Q: The target is a glycerophosphodiester phosphodiesterase family protein from Cohaesibacter.

Target sequence: MFHAAGSLRDKGIVEIQGHRGARGLLAENTLPSFAYALSIGVCILEIDIQMTRDGVLVVTHDFRLSSSLARDDKGAWVDDGPEVIDLTYDELRRYDVGGLRSGTDYAARYPDQAFLNGIVIPTLDEVMALCRTKPAHEAALNIEIKSDPTRAVHRERGGQVIDALIATLKQQGFEDRVIVQSFDWALIDDLRDKAPNIERAYLTVEESEVEGDELRGHATVFSGSPWLGRSDFDANGGSVAAMLAKEKASFWSAFYRDLTAEKVADAHRLGLGVNAWTVNDFADIEHMIDIGVDGIISDYPARVQRVLIDRGLRWK

Starting binder sequence: SIERQLFAFFIIFFNLGDEEMEKLLEYLEEEYKNTDDEDDKDFLEFLIFVLEHRIKVREKRKKKKE

In silico complex, binder last:
Amino acid sequence: MFHAAGSLRDKGIVEIQGHRGARGLLAENTLPSFAYALSIGVCILEIDIQMTRDGVLVVTHDFRLSSSLARDDKGAWVDDGPEVIDLTYDELRRYDVGGLRSGTDYAARYPDQAFLNGIVIPTLDEVMALCRTKPAHEAALNIEIKSDPTRAVHRERGGQVIDALIATLKQQGFEDRVIVQSFDWALIDDLRDKAPNIERAYLTVEESEVEGDELRGHATVFSGSPWLGRSDFDANGGSVAAMLAKEKASFWSAFYRDLTAEKVADAHRLGLGVNAWTVNDFADIEHMIDIGVDGIISDYPARVQRVLIDRGLRWK
Amino acid sequence: SIERQLFAFFIIFFNLGDEEMEKLLEYLEEEYKNTDDEDDKDFLEFLIFVLEHRIKVREKRKKKKE
Repeated sequence: MFHAAGSLRDKGIVEIQGHRGARGLLAENTLPSFAYALSIGVCILEIDIQMTRDGVLVVTHDFRLSSSLARDDKGAWVDDGPEVIDLTYDELRRYDVGGLRSGTDYAARYPDQAFLNGIVIPTLDEVMALCRTKPAHEAALNIEIKSDPTRAVHRERGGQVIDALIATLKQQGFEDRVIVQSFDWALIDDLRDKAPNIERAYLTVEESEVEGDELRGHATVFSGSPWLGRSDFDANGGSVAAMLAKEKASFWSAFYRDLTAEKVADAHRLGLGVNAWTVNDFADIEHMIDIGVDGIISDYPARVQRVLIDRGLRWK
Repeated sequence: SIERQLFAFFIIFFNLGDEEMEKLLEYLEEEYKNTDDEDDKDFLEFLIFVLEHRIKVREKRKKKKE
């Protein structure tokens, strides 16, 4: 399903990944958002998973139900919402996540997003069922496991989450239709040990001294970082690509502002594919294509398609 | 394009009441049978899938409240 570093680029093809579906147009991590992305010919859905208290893998990004995204079963916006890990799926599916709360900063970031009613947080099984429909039978998932290794509860549950994911992928016949990624590299280490045949991607944010960089101060790749699992930042001269090559990673999923043409070329020489996230503005999409990335993760996959068409390129 | 037009109607469909959703599902299934265009069939299949799922979610909520 997934291709060797740079091989699609040599054929004039860039991979497009629908970020939480198409968050710019429809509610993130929902079946409508996924169906839309698939309907316009996006072949990879980038989704976020967590596990409920009762062991169900669900598709949702935030650890806590957000006051910007979630309404209870009476239609009231959640304030001080529960954490996903503290709810059963029966409890979790009572919330409506189909629209953004007007007047919040989050809603202002996605002014074109439609407002729907009656939309629940889906299970991973339901997303895979969508991908088994005839028009989507060749679609793949880039699955981000949400975990914060600075929290003991996340570290303690990690093995259970990986076991549940592997079992689900095997039962559904999806082992060769997924990439699994995380910022919490200990989970990716565990996946490698338990199911080395499943493709792995490593999410990174590098240190930035650029004023105005939206992730400044949120680096995950640095000396002594809790995010790196068993990888040794210092032993690799601070090179992210070198670190990931030692892990025999399939992909580097890099924050787009951290990438340069040199870093992408180095990753390719080391056998890594490069996915850039989250690339929404046309100028940034153009730049990521120019520096040679293999895949673009976007809230606006149709914008990526438009840039590719204008350049005489294709997508997968 | 037809994809964008269908998804615009898709958005409207998700704000329907229960009876209206059932009638819409019947309509979309009939359109699926009657269209020869493969791209239109593909989009109808996506719409039907999401609508069927929404109907199931509402049915489960009604059972729990009873």

A: Every structure and outcome here comes from computation, and none from measurement.

Q: Round one makes the binder replacements F14G and R54A. Is the result a worse binder than the start?

A: Yes, it is predicted to bind worse. F14 on helix 1 rests against target L116 and I119, while R54 on helix 3 hydrogen-bonds to the target's N117 backbone. With both side chains cut back, the binder has no reliable placement. Either loss could be responsible, and the start remains the working design.

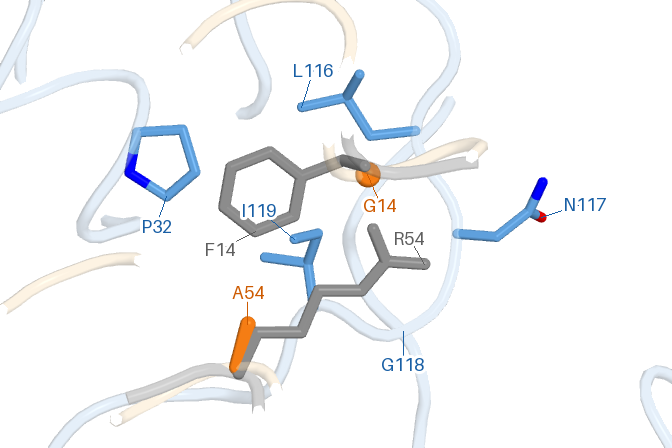
Binder F14G and R54A near target L116, N117 and I119, with old side chains gray, new ones orange and target residues blue. Each close-up shows one of several predicted models, with close polar atoms joined by dashes; a bond that most other predictions lack is treated as absent in the text.

Q: How does F10I rank against the working design?

A: Below it in predicted binding. F10, on helix 1, has no consistent target contact, yet the isoleucine variant cannot be placed with confidence. The contacts do not explain why.

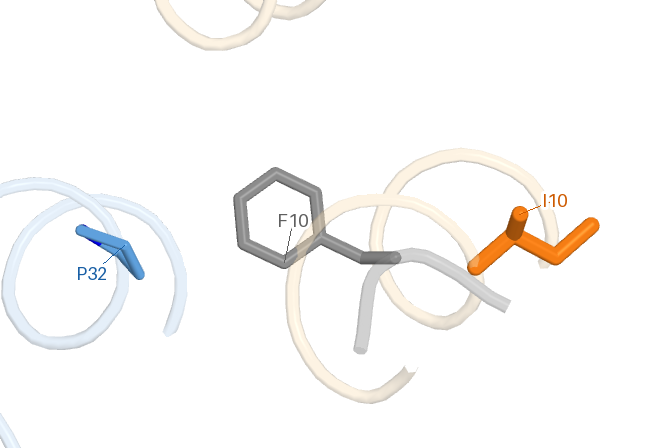
Binder F10I near target P32.

Q: Does F10L with K60R lose or gain affinity?

A: It is predicted to lose affinity. Leucine removes the ring at position 10, and arginine keeps the positive charge that K60, on helix 3, holds near target R93. No dependable pose emerges, so neither replacement can be singled out.

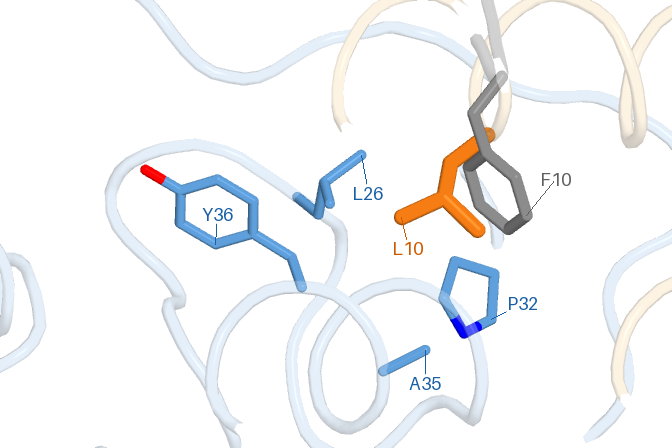
Binder F10L near target L26, P32, A35 and Y36.

Q: Take E45I with R54E. Is it true that this variant binds more poorly?

A: Yes, according to the prediction. E45 on helix 3 only grazes target T133, K134 and P135, while R54E reverses the charge of a residue bonded to the target's N117 backbone. A glutamate side chain normally cannot donate a hydrogen bond, which may matter, but the new pose is too uncertain to tell.

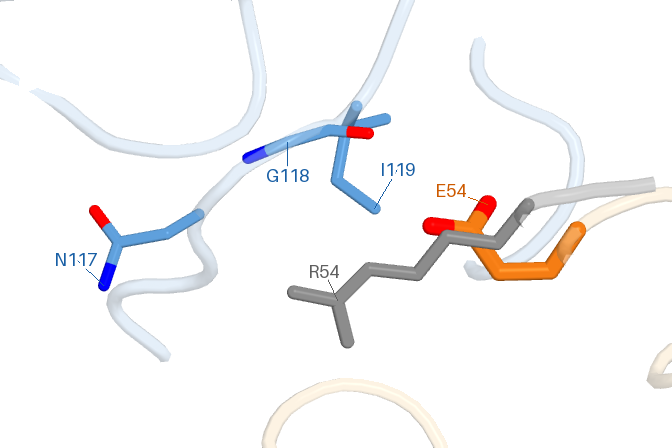
Binder R54E near target N117, G118 and I119.

Q: Is the binder worse after N15L?

A: Yes, weaker binding is predicted. N15 on helix 1 hydrogen-bonds to target N117, including its backbone. Leucine is similar in size but lacks the polar amide, and losing those bonds plausibly explains why the binder finds no convincing position.

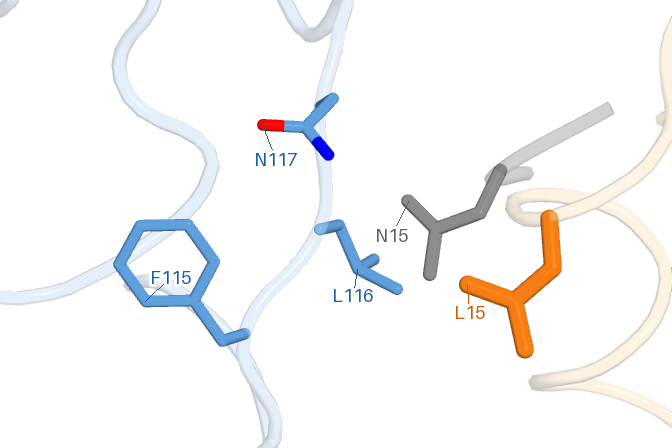
Binder N15L near target F115, L116 and N117.

Q: Where does R4F with F46Y rank?

A: Above the start in predicted binding, so it becomes the working design. Position 4 on helix 1 makes no lasting contact with either side chain. On helix 3, Y46 sits where F46 does, among target A35, L38, S39, L130, P135 and A136. Tyrosine keeps the ring and adds a hydroxyl, which may suit a hydrophobic pocket edged by polar groups, though the unchanged contacts leave the cause open.

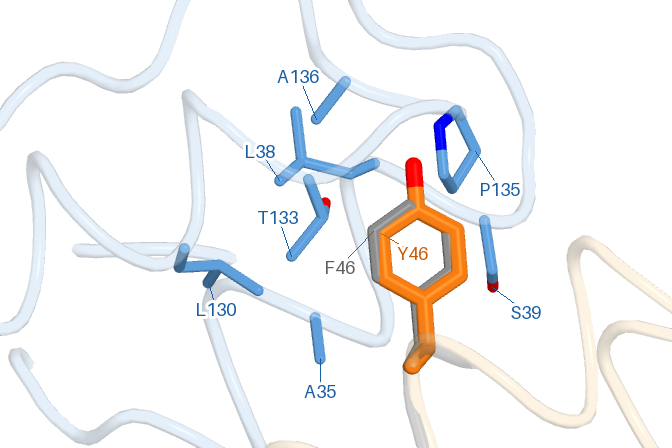
Binder F46Y among target A35, L38, S39, L130, P135 and A136.

Q: Round seven combines E3K, L6K, F7K and F14M on helix 1. Is affinity lost or gained?

A: Predicted affinity is gained, and all four are carried forward. Position 3 gives up its contact with target I40. Where L6 only skims the surface, K6 lies against target S39 and bonds to its backbone. K7 keeps F7's contacts with target L25 and Y36, loses L26 and A114, and bonds to the D112 backbone. M14 retains target P32 and L116 but not I119.

Elsewhere, binder F10 meets target Y36 and binder N15 gains bonds to the target's F115 and N117 backbone, while salt bridges from binder E38 to target K134 and binder K64 to target D90 disappear. The new backbone bonds may outweigh the losses, but no single replacement can take the credit.

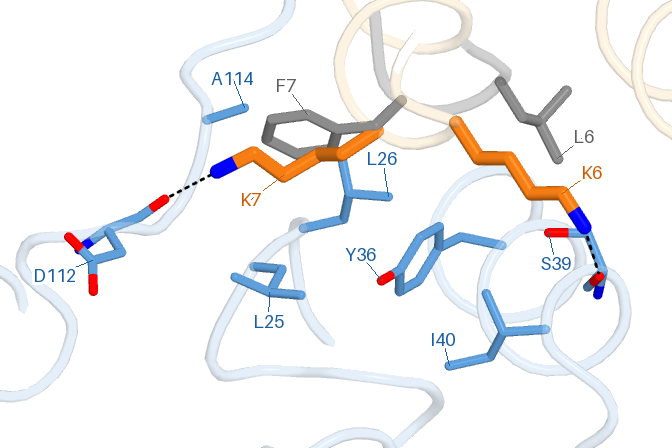
Binder F7K and L6K near target L25, Y36, S39 and D112.

Q: With F10N and Y46R, is it true that binding is poorer?

A: Yes, in the model. F10 lies against target A35 and Y36, whereas N10 holds no steady contact. R46 still reaches target L38 and L130 and bonds to S39, but it loses the bond Y46 now makes to the target's P135 backbone and brings positive charge near target K134. The binder shifts, changing helix 1's contacts. These largely hydrophobic patches probably suit rings better.

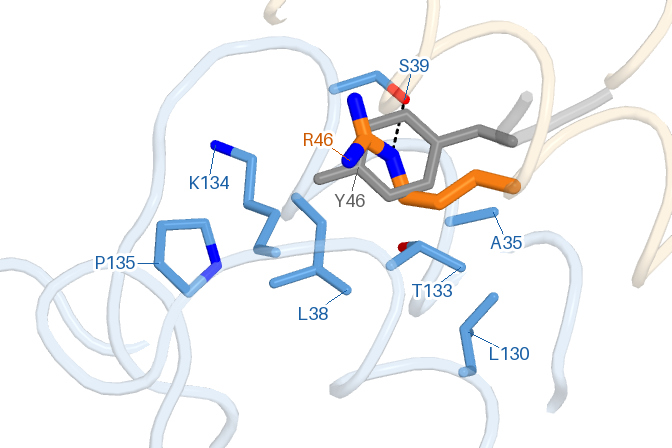
Binder Y46R near target L38, S39, L130, K134 and P135.

Q: Is the binder worse after R54Q?

A: No, it is predicted to bind far better, and Q54 joins the working design. By this stage R54 only brushes target N117 and G118, whereas glutamine hydrogen-bonds to the G118 backbone. The shorter, neutral amide seems to fit the distance to this loop. The gain belongs to this one replacement, and comes despite binder F49 losing touch with target L31.

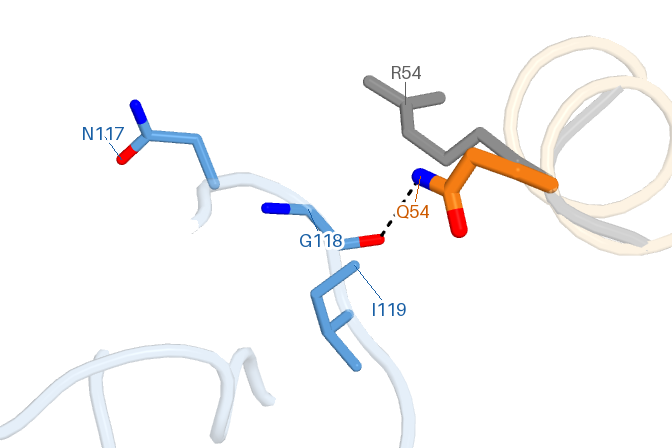
Binder R54Q near target N117, G118 and I119.

Q: How should K7E with Q54L be ranked?

A: Below the working design, by prediction. E7 keeps target L25 but loses Y36 and the D112 backbone bond. L54 trades the bond to target G118 for contact with I119. Both replacements remove a hydrogen-bond donor, and a restored salt bridge from binder E38 to target K134 apparently does not compensate.

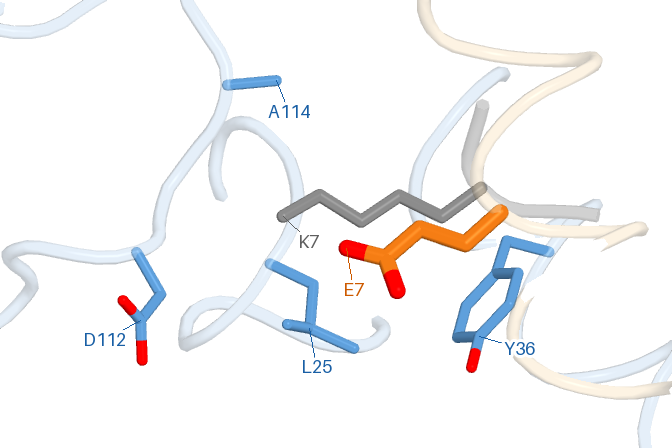
Binder K7E near target L25, Y36 and D112.

Q: Does I11V with E29K lose or gain affinity?

A: It gains computed affinity, and both replacements are kept. On helix 1, I11 touches target A114, while the smaller valine touches both A114 and L116, perhaps settling more neatly against that loop. Position 29 on helix 2 has no stable target contact before or after, although its charge reversal could still contribute.

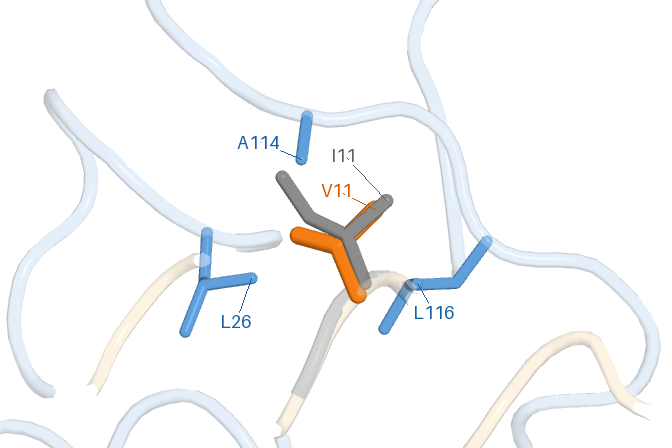
Binder I11V near target A114 and L116.

Q: For F10L with N15I, would it be true to say binding weakens?

A: Yes, that is the prediction. L10 keeps target Y36 but loses A35. N15 bonds to the target backbone at F115 and N117 and leans on L116, whereas I15 merely grazes L116. Binder V11 also loses target A114. This agrees with the earlier N15L result in suggesting that the loop favors a polar partner.

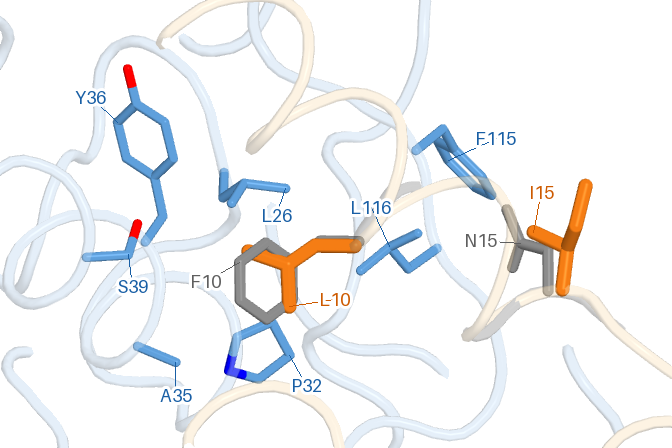
Binder F10L and N15I near target A35, Y36, F115 and L116.

Q: Is the binder worse after F10Y and R61F?

A: Yes, it is expected to bind worse. Y10 keeps its contacts with target A35 and Y36 and adds bonds to S39 and the A35 backbone. On helix 3, R61 bonds to the target's R93 and Y95 backbone and touches G118, while F61 only rests on target R94. Either replacement could carry the cost, and new hydrogen bonds evidently do not guarantee a gain.

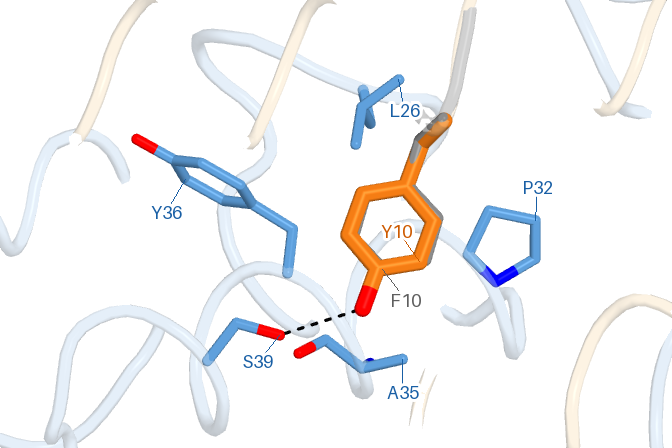
Binder F10Y near target A35, Y36 and S39.

Q: Where does F43Y with R61Q stand against the working design?

A: Below it in modelled binding. Position 43 on helix 3 touches target S39 with either ring. Q61 loses arginine's backbone bonds and scarcely reaches target R93 and V120, although binder K60 and K64 pick up contacts with target R93 and D90, respectively. The effects of the lost bonds and the added hydroxyl cannot be separated.

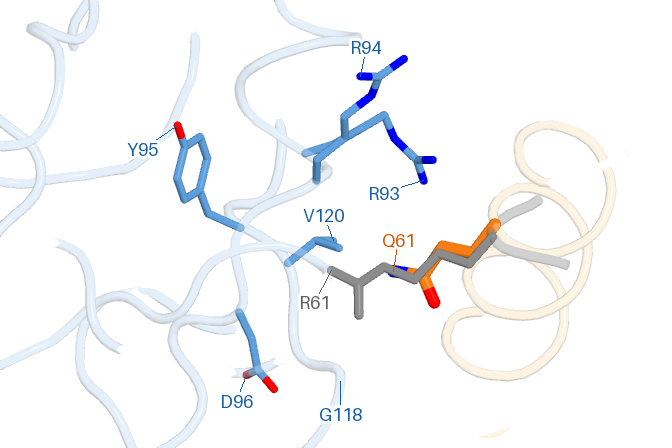
Binder R61Q near target R93, Y95, G118 and V120.

Q: Is affinity lost or gained with K3N and R61H?

A: Neither, as predicted affinity is about the same, and the working design stays. In that design K3 now touches target I40 and bonds to Q305, while N3 keeps only I40. H61 has no persistent contact. The contacts do not explain why these losses are tolerated, and the result cautions against blaming the previous two rounds on losing R61 alone.

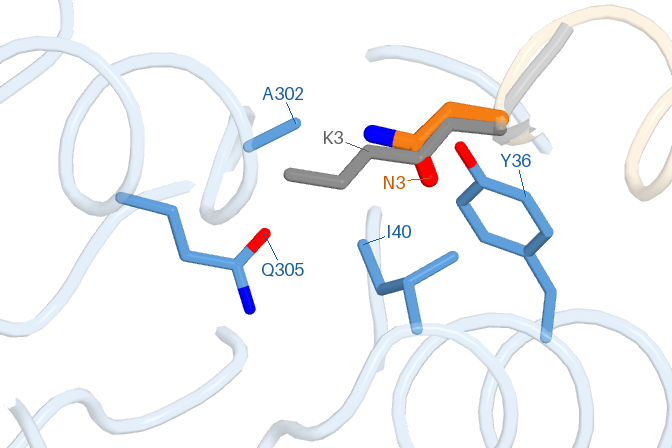
Binder K3N near target I40 and Q305.

Q: Consider K3E, F10Y, N15V and Y46F together. Is it true that this variant binds more poorly?

A: Yes, far more poorly in the prediction. E3 loses target I40 and Q305, V15 loses the backbone bonds to target F115 and N117, and Y10 leaves target A35 and Y36 to skim F115 and L116. F46 stays in its pocket without the bond to target P135. The binder shifts, with its K6 moving from target S39 to D112. Helix 1 appears to lose its anchoring, though the blame cannot be divided among the four.

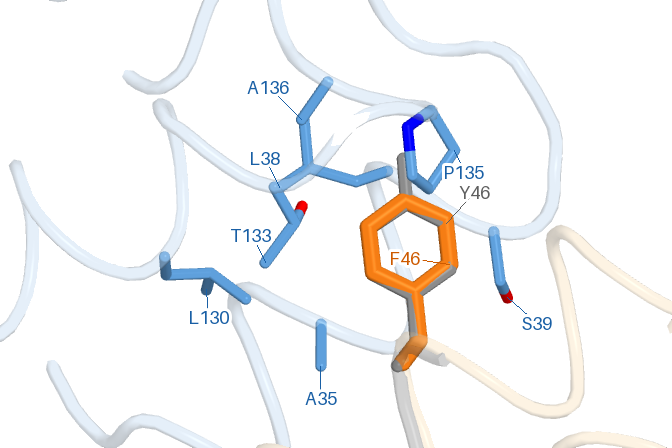
Binder Y46F among target L38, S39, L130, P135 and A136.

Q: Which design is best overall?

A: The working design from round eleven, which is predicted to bind far better than the start and has a confidently modelled interface. It carries E3K, R4F, L6K, F7K, I11V, F14M, E29K, F46Y and R54Q.

Final sequence: SIKFQKKAFFVIFMNLGDEEMEKLLEYLKEEYKNTDDEDDKDFLEYLIFVLEHQIKVREKRKKKKE

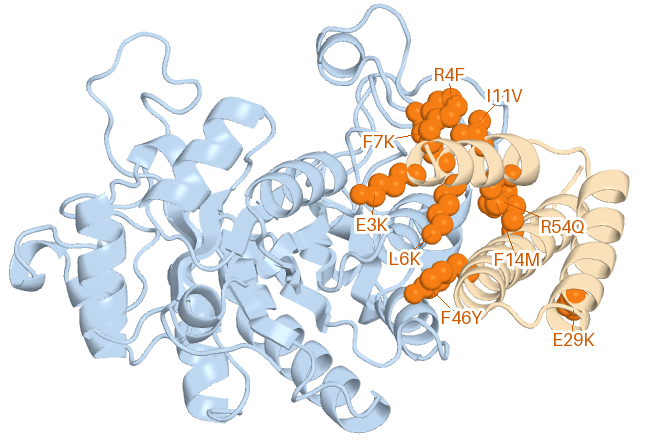
The final complex, with the target pale blue, the binder pale orange and side chains that differ from the start as orange spheres.

Q: What does this target want from a binder?

A: The predictions favor hydrophobic contact from helices 1 and 3, bordered by hydrogen bonds to the target's backbone. The clearest single-replacement evidence supports the binder amides Q54, bonding to target G118, and N15, bonding to target F115 and N117.

They also favor binder F10 against target A35 and Y36, and binder Y46 in the pocket around target L38, L130 and P135. Modest hydrophobic side chains at binder positions 11 and 14 suit target L116, and lysines at 6 and 7 reach the target backbone at S39 and D112, though these choices, like Y46, arrive only in combinations. Binder F49, V50, H53 and V57 extend the interface but are never varied, and R61 appears replaceable in at least one setting.

The predictions disfavor hydrophobic residues at binder position 15 and every tested substitute for F10. More tentatively, they advise against arginine at 46, glutamate at 7, and alanine, glutamate or leucine at 54.